A minibinder against bacterial elongation factor Ts

We begin with a small helical binder that lay, in its starting model, with three helices against bacterial elongation factor Ts.

The target sequence: MPNYTAADIKILREETGAGMLDCKKALESSDGDMDKAREWVRQRGLAKAEKTADRETKEGYIASYVHSTNKIAALVEILCETDYVARNSEFQEMARGVAMQVASMNPATIDELLTQDFIKNPDLTIEQLVKGLSGKIGERFVIKRMVRFEVGEEA

The starting design: GMTKEEARDAAARAILEYHAARRRGQSEEELRRIFRRARSAFRIAIDIMGDPDEAFEYVLDRMSR

In silico complex, binder last:
């Protein structure tokens, strides 16, 4: 008797962005435990991302976030391997999330940014957010550069 | 418990404390500790409000006055 339903698969897929088959495998491997299934999907994405770690990244996307008060803004450059991925909406949405993190948490370096818990989903670090999608899509992603401005901030 | 307003205010205060600590030049260890408190406050706010975007926007509004 399966310990999960089609609704559970849909929930997991909507929450993680992983493919249908991976979500089904996650629930099967976790006996329907959603917390374990989420972890399974995260680890699978990290494992897939590590397989692509040495590939060249020749394409990319510059994401921006400008808060509605126009007093805080950030840009991030995230590289990928193909123009198809650079134009992909999931890639661009992930990149925007990284820009929002930079705007809100003001990391000093890319390494610091990667270690931060994503403020909009604290179950993930920024590294896990990026590597999770990298593994799902099958391309290497690199956060190349970031800048942040805040009105009145000293240089 | 905690109301939606209390939760988002706690998250905003925690983030403002983090940025104040950065401006004071606090150590990396202290900044990590303060960041973990902000992370916890955001998790609570997201859980209570049910909307991560609403919590995020409120905090950014508070940061930008």
């Amino acid at each position: 008797m399966p310990n999960y339903t089609a609704a559970d698969i849909k929930i997991l897929r909507e929450e993680t962005g992983a493919g249908m088959l991976d979500c089904k495998k996650a629930l099967e491997s976790s006996d329907g435990d959603m917390d374990k299934a989420r972890e399974w999907v995260r680890q699978r994405g990290l494992a897939k991302a590590e397989k692509t770690a040495d590939r060249e990244t020749k394409e990319g996307y510059i994401a921006s976030y400008v808060h509605s008060t126009n007093k805080i803004a950030a840009l991030v450059e995230i590289l990928c391997e193909t123009d198809y991925v650079a134009r992909n909406s999931e890639f661009q949405e992930m990149a925007r999330g990284v820009a929002m993190q930079v705007a809100s948490m003001n990391p000093a370096t890319i390494d610091e940014l990667l270690t931060q818990d994503f403020i909009k989903n604290p179950d993930l670090t920024i590294e896990q957010l990026v590597k999770g999608l990298s593994g799902k899509i099958g391309e290497r992603f690199v956060i190349k550069r970031m800048v942040r401005f805040e009105v009145g901030e000293e240089a | 418990g905690m109301t939606k307003e209390e939760a988002r205010d706690a998250a905003a205060r925690a983030i403002l404390e983090y940025h104040a600590a950065r401006r004071r030049g606090q150590s990396e260890e202290e900044l990590r500790r303060i960041f973990r408190r902000a992370r916890s406050a955001f998790r609570i706010a997201i859980d209570i409000m049910g909307d991560p975007d609403e919590a995020f926007e409120y905090v950014l509004d508070r940061m930008s006055r």

Helix 1 of the binder rested on the target's Met105. Helix 2 followed the target loop from Gln116 to Asp123, and helix 3 reached across the target's Met100 and Ser104 to the strands and loop bearing Tyr65, His67 and Ile72. Every structure and outcome here is a computed prediction, and none comes from an assay. Each variant was built on the best design so far, the template, and replaced it only if predicted to do better.

1. The pair p.Phe35Lys and p.Met63Pro was predicted to reduce affinity greatly relative to the starting template. The binder's Phe35 had rested against target Met105, Gln116 and Asp117, and its Met63 against target Ile72 and Ser104. The variant could not be placed reliably. Losing an aromatic face may have hurt, as may putting proline, which lacks a backbone NH, into helix 3.

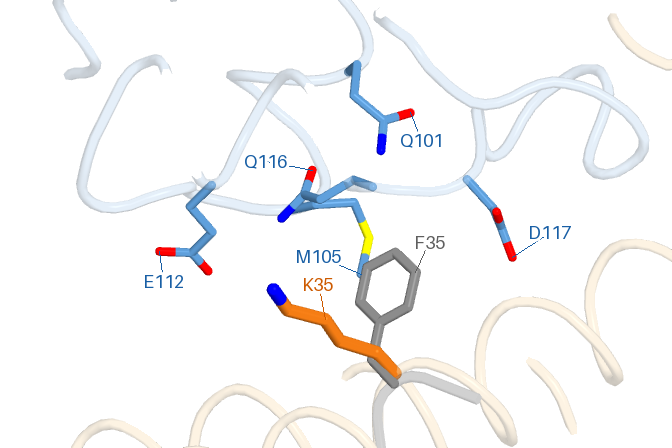
The p.Phe35Lys change laid onto the earlier design's pose, with the old side chain gray, the new one orange, and target residues including Met105, Gln116 and Asp117 blue. These views use one predicted model apiece and draw its polar contacts as dashes; only those that persist from model to model count as bonds in the text.

2. Next came p.Arg22Tyr with p.Phe42Trp, and predicted binding was sharply diminished. In the template, Arg22 of helix 1 hydrogen-bonded to the backbone of target Asn106, while Phe42 of helix 2 lay on target Ile119. No dependable pose emerged. Tyrosine gave up a flexible, charged donor and tryptophan added bulk, so either could have spoiled the fit.

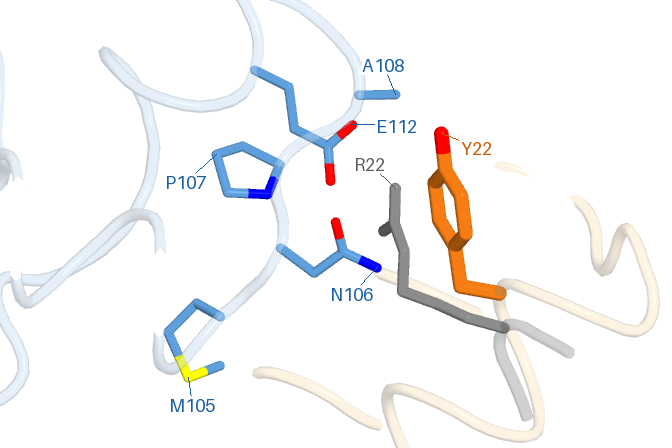
The p.Arg22Tyr change beside target Met105, Asn106 and Glu112.

3. One would have expected the variant with p.Arg22Val and p.Leu60Lys to bind far more weakly than the template. Its position on the target was uncertain. Valine's side chain could not replace the hydrogen bond to target Asn106. Lysine brought a charge to helix 3 where leucine had nestled against target His67, Ile72 and Ser104, and burying that charge would probably be costly.

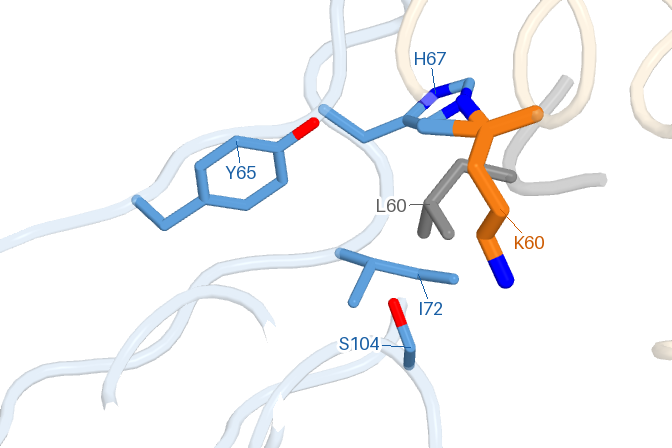
The p.Leu60Lys change among target Tyr65, His67, Ile72 and Ser104.

4. If p.Arg43His and p.Leu60Asp went ahead, the template was predicted to remain much the better binder. Its Arg43, on helix 2, leaned on target Pro122 and formed a salt bridge with target Asp123. Histidine, shorter and mostly neutral, seemed a poor substitute, and aspartate again put a charge in leucine's sheltered site. Without a trustworthy pose, this remained inference.

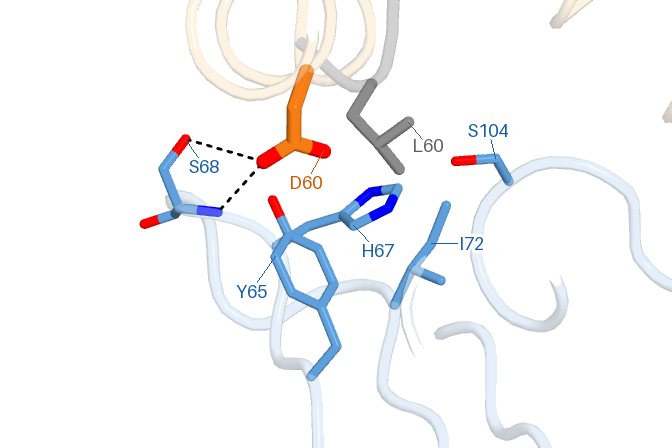
The p.Leu60Asp change near target His67, Ile72 and Ser104.

5. Carrying p.Arg22Lys and p.Ala41Leu, the binder was impaired in predicted binding relative to the template. Lys22 kept the backbone hydrogen bond to target Asn106 and added a salt bridge to target Glu112. Position 41, on helix 2, made no lasting target contact as either residue. Elsewhere, binder Leu60 gained target Tyr65, and binder Phe35 lost target Asp117. These contacts did not clearly explain the decline.

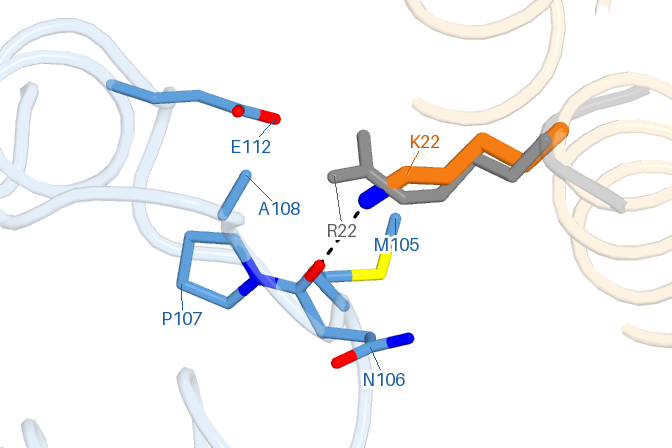
The p.Arg22Lys change facing target Asn106 and Glu112.

6. With p.Arg22Lys and p.Ser64Gln in place, the binder was predicted to outperform the template, and it became the new one. Lys22 again reached target Asn106 and Glu112. Near the end of helix 3, Gln64 lost serine's hydrogen bond to target Thr69 but still lay against Thr69 and Ile72. The helix's other contacts shifted: Pro52 met target Lys120, Glu57 and Leu60 packed against target Tyr65, Leu60 left target Ile72, and Met63 left both Ile72 and Ser104. Since Lys22 appeared in variant 5 too, its salt bridge evidently did not guarantee a gain.

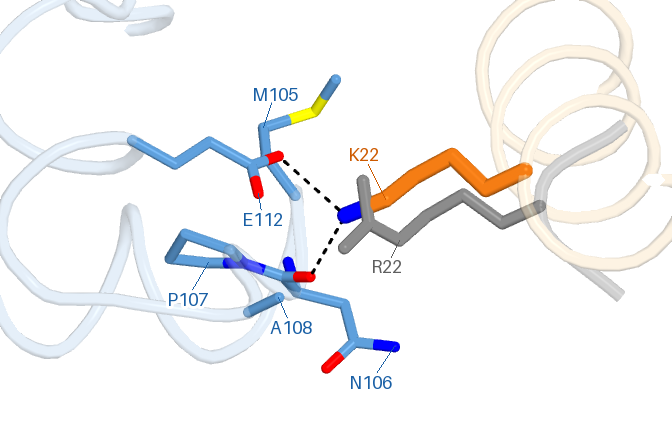
The p.Arg22Lys change with target Met105, Asn106, Pro107, Ala108 and Glu112.

7. Compared with this new template, p.Arg39Lys with p.Asp61Ser was predicted to reduce affinity substantially. On helix 2, Lys39 preserved arginine's packing on target Asp117 and Pro122 and its salt bridge to Asp117. On helix 3, Ser61 kept the backbone hydrogen bond to target His67 but lost the side-chain one. Binder Glu57 gained hydrogen bonds to target His67 and Ser68. The missing carboxylate was the more visible suspect, though lysine could not be cleared.

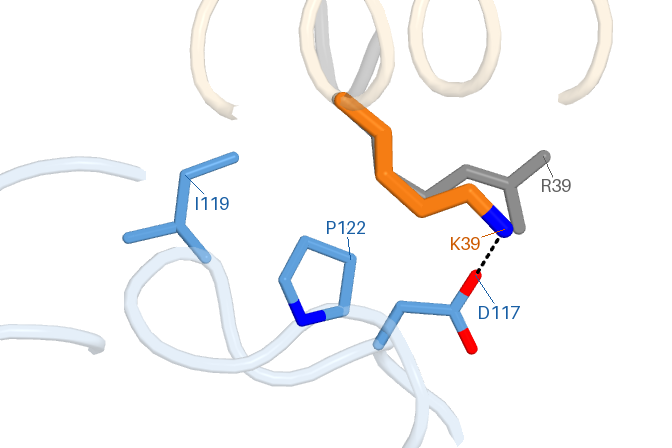
The p.Arg39Lys change beside target Asp117, Ile119 and Pro122.

8. The changes were p.Phe56Tyr and p.Gln64Val, and computed binding was greatly diminished. The template's Phe56 sat on helix 3 among target Tyr65, Met100, Ser104 and Ile119. Tyrosine hydrogen-bonded to Ser104 and the backbones of Met100 and Gln101, and touched Lys120, but lost Tyr65. Val64 fell away from target Thr69 and Ile72, while binder Met63 regained target Ile72 and Ser104. The added hydrogen bonds apparently did not repay the lost packing.

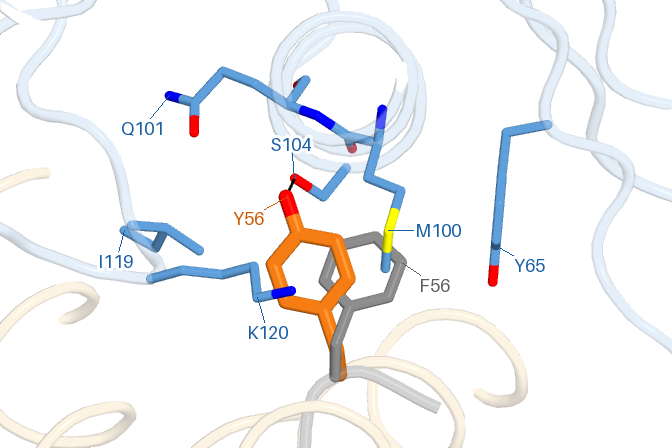
The p.Phe56Tyr change among target Tyr65, Met100, Gln101, Ser104 and Ile119.

9. One would have expected p.Ile46Asn with p.Leu60Tyr to bind the target much more weakly than the template did. The binder's Ile46, on helix 2, had packed against target Lys120, and its Leu60 against target Tyr65 and His67. No convincing complex was found. Asparagine offers little to a lysine's hydrocarbon stem, and tyrosine may have been too large for leucine's place.

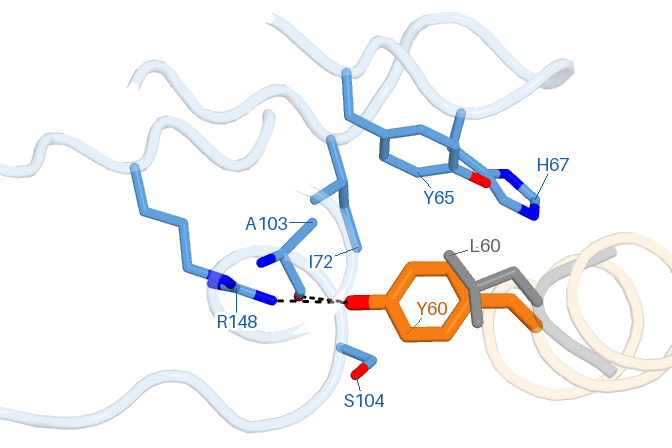
The p.Leu60Tyr change near target Tyr65, His67, Ile72 and Ser104.

10. Were p.Phe56Met and p.Asp61Glu adopted, the template would be the better binder by a wide predicted margin. Met56 held target Met100 and Ile119 but lost Tyr65 and Ser104, suggesting that a flexible chain filled the site less well than a ring. Glu61 kept only its backbone hydrogen bond to target His67, so aspartate's length may have mattered along with its charge. As in variant 7, binder Glu57 gained bonds to target His67 and Ser68 without rescuing the design.

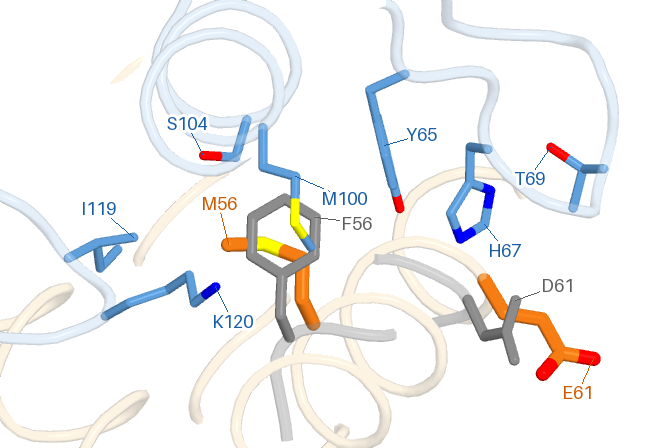
The p.Phe56Met and p.Asp61Glu changes with target Tyr65, His67, Met100, Ser104 and Ile119.

11. Carrying p.Lys22Glu and p.Phe35Trp, the binder was severely impaired in predicted binding and had no well-defined pose. Glutamate put a negative charge where lysine had paired with target Glu112, and it could not donate a side-chain hydrogen bond to target Asn106. Tryptophan may also have crowded the space phenylalanine occupied beside target Met105.

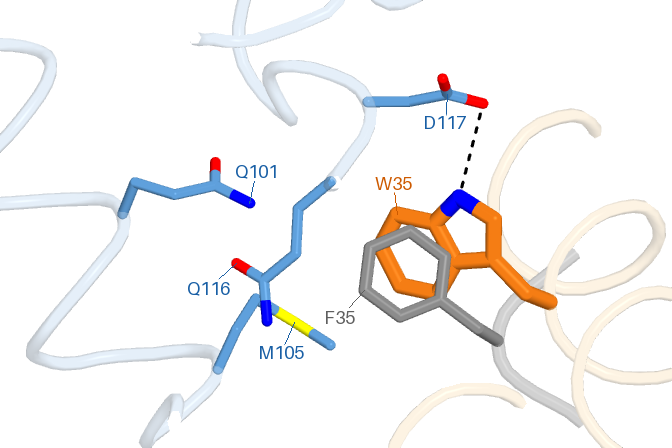
The p.Phe35Trp change beside target Met105, Gln116 and Asp117.

12. With p.Ile15Ala and p.Arg43Lys in place, the binder was predicted to underperform the template badly. Its placement was unresolved. Alanine removed most of the helix 1 side chain that had pressed on target Met105. Lysine kept the charge facing target Asp123, but lacked arginine's broad guanidinium group, which may have suited that site beside target Pro122.

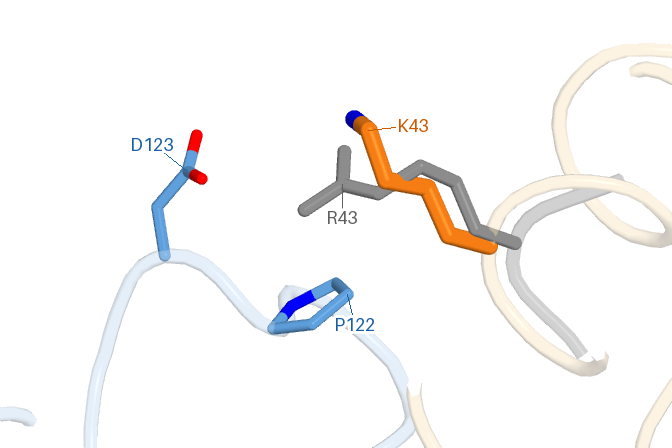
The p.Arg43Lys change near target Pro122 and Asp123.

13. Together, p.Phe35Ala and p.Phe42Trp were predicted to lower affinity far below the template's. Ala35 no longer reached target Met105, Gln116 or Asp117. Trp42 stayed on target Ile119 and added a hydrogen bond to its backbone. Meanwhile, binder Glu57 lost its packing on target Tyr65, and binder Asp61 its backbone bond to target His67. The missing ring was a plausible cause, but Trp42 had also featured in variant 2.

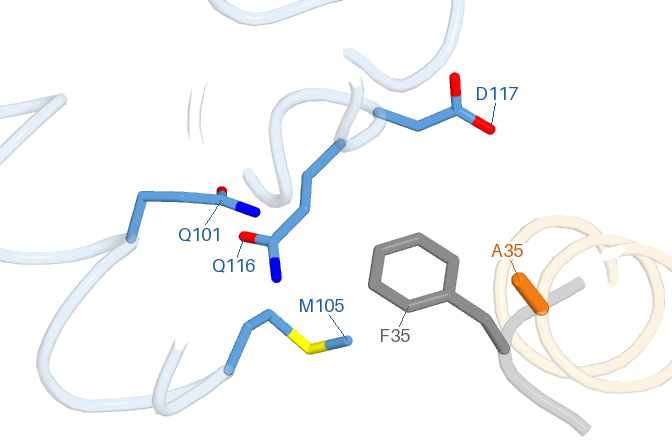
The p.Phe35Ala change with target Gln101, Met105, Gln116 and Asp117.

14. We then had p.Lys22Tyr with p.Pro52Gln, and modelled binding dropped steeply, leaving no credible pose. Tyrosine could not supply lysine's salt bridge to target Glu112. The binder's Pro52 had touched target Lys120 from the start of helix 3, where proline is often comfortable, so glutamine may have cost both packing and local rigidity.

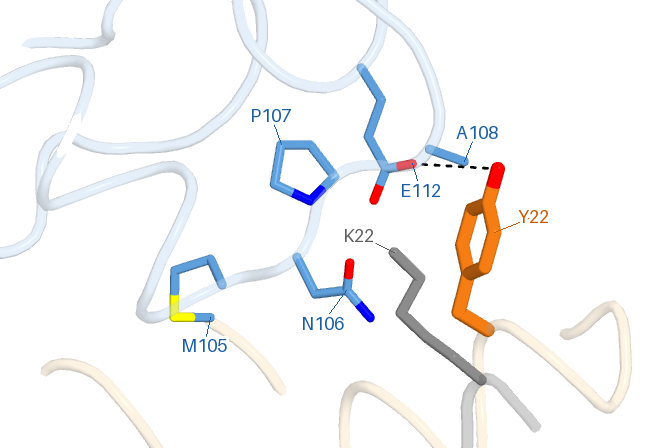
The p.Lys22Tyr change near target Asn106 and Glu112.

15. The variant with p.Asp53Pro and p.Glu57Leu would have been expected to bind far less tightly than the template. It could not be positioned with any certainty. Both changes removed acids from helix 3: Asp53 had formed a salt bridge with target Lys120, and Glu57 had hydrogen-bonded to target Tyr65 and His67. Neither new side chain could make such bonds, and consecutive prolines may have distorted the helix's start.

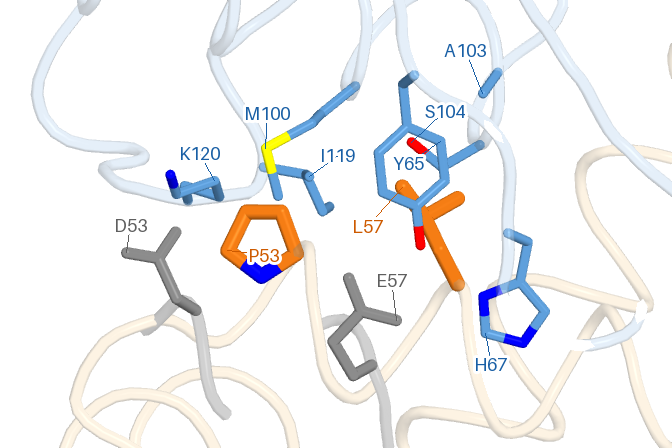
The p.Glu57Leu and p.Asp53Pro changes laid onto the earlier design's pose, near target Tyr65, His67 and Lys120.

16. If p.Tyr18Ile and p.Arg39Lys went ahead, the template was predicted to stay far in front. The variant's pose was unreliable. On helix 1, isoleucine replaced a ring that had lain on target Met105, and methionine often packs well against aromatic faces. Lys39 had retained its contacts with target Asp117 and Pro122 in variant 7, but that design also fared poorly, so it remained suspect.

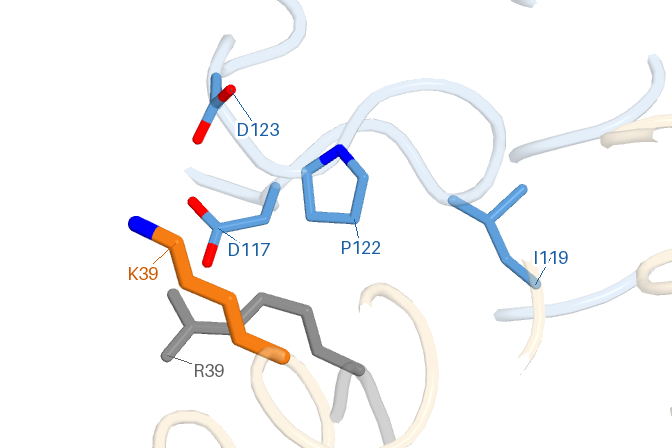
The p.Arg39Lys change with target Asp117, Ile119, Pro122 and Asp123.

17. Carrying p.Tyr18Trp and p.Glu57Tyr, the binder was heavily impaired in computed binding relative to the template. Trp18 still packed on target Met105 and added a hydrogen bond to its backbone. Tyr57 kept its packing on target Tyr65 and exchanged glutamate's hydrogen bonds to Tyr65 and His67 for one to target Arg96. The contacts alone did not account for so large a fall.

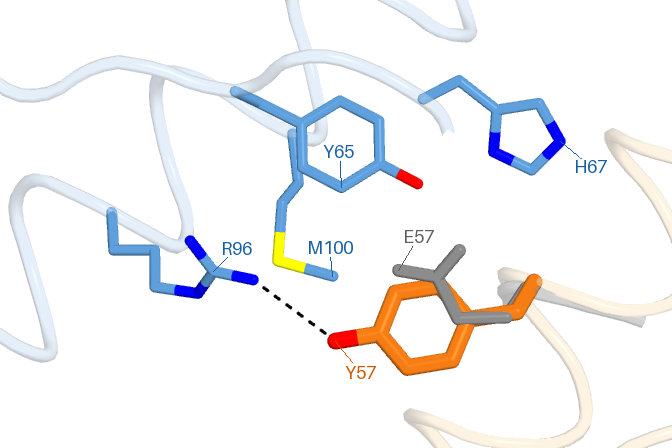
The p.Glu57Tyr change among target Tyr65, His67, Arg96 and Met100.

18. With p.His19Ser and p.Arg39Phe in place, the binder was predicted to fall well short of the template, and no secure pose was obtained. The binder's His19, on helix 1, had packed on target Met105 and hydrogen-bonded to the backbone of target Ser104. Serine was probably too short for both jobs, and phenylalanine could not form arginine's salt bridge to target Asp117.

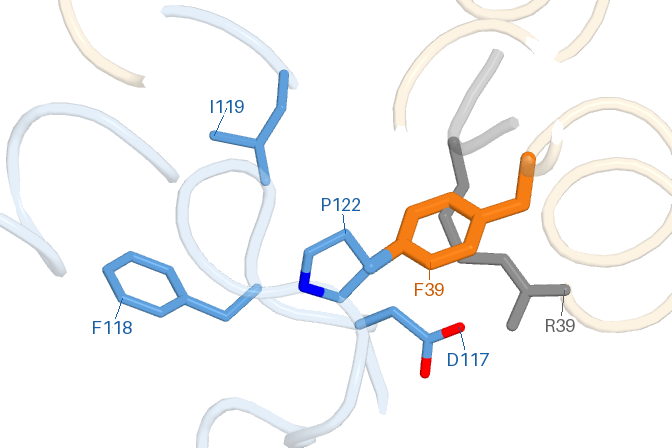
The p.Arg39Phe change beside target Asp117, Phe118, Ile119 and Pro122.

19. The pair p.Tyr18Phe and p.Glu57Tyr was predicted to enhance affinity, and this variant became the template. Phe18 kept a ring on target Met105. Tyr57 again packed on target Tyr65 and hydrogen-bonded to target Arg96 in place of glutamate's bonds, while binder Leu60 lost target Tyr65. Only position 18 distinguished this from variant 17, so phenylalanine was strongly favored over tryptophan here, perhaps because the smaller ring fitted better. Neither change was tested alone against the preceding template.

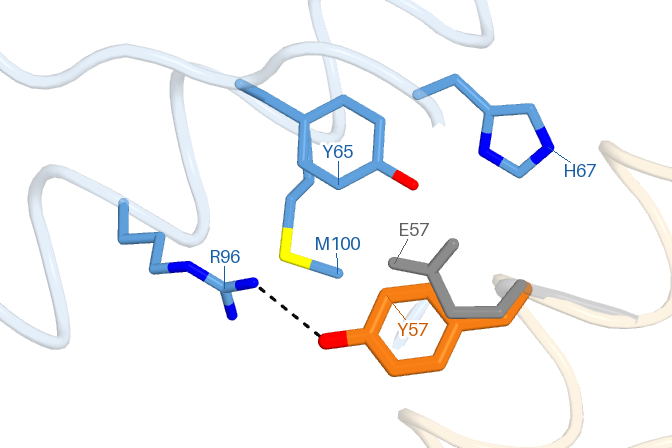
The p.Glu57Tyr change with target Tyr65, His67, Arg96 and Met100.

Variant 19 was the best design overall, carrying p.Tyr18Phe, p.Arg22Lys, p.Glu57Tyr and p.Ser64Gln. It was predicted to bind far better than the starting design, with a confidently modelled interface.

The final sequence: GMTKEEARDAAARAILEFHAAKRRGQSEEELRRIFRRARSAFRIAIDIMGDPDEAFYYVLDRMQR

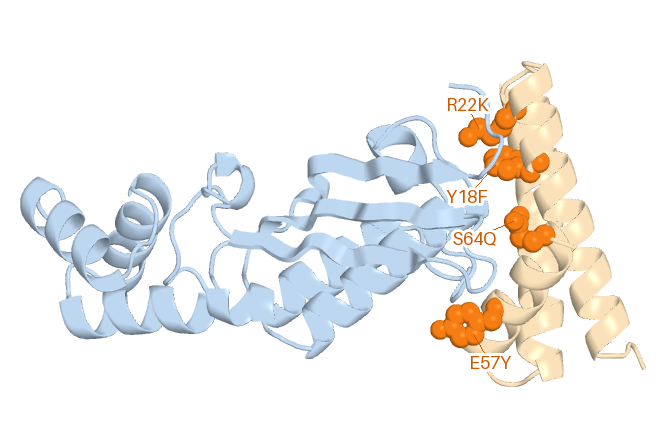
The whole final complex, with the target pale blue, the binder pale orange, and side chains that differ from the start as orange spheres.

So what did this target want? Because changes came in pairs, most of the answer is inferred. The predictions favored surrounding target Met105 with the binder's Ile15, His19 and moderately sized aromatic rings at 18 and 35. Beside these, they favored a positive donor at binder position 22, with lysine reaching both the Asn106 backbone and Glu112 of the target.

Along the target's loop, the predictions favored binder arginines at 39 and 43 facing Asp117 and Asp123, binder Phe42 on Ile119, and binder Ile46, Pro52 and Asp53 around Lys120. On helix 3, they favored Phe56 in the largely hydrophobic site by target Met100 and Ile119, a compact nonpolar Leu60, and Asp61 bonding to target His67. Binder Tyr57 spanned target Tyr65 and Arg96, and binder Gln64 covered target Thr69 and Ile72.

The predictions counselled against tryptophan at binder position 18 and, less directly, against tryptophan at 35 or 42, charge or extra bulk at 60, an acid at 22, new prolines in helix 3, and trimming the side chains around target Met105. Added hydrogen bonds appeared in several much poorer variants, so the predictions favored preserving close packing and matched charges over simply collecting more bonds.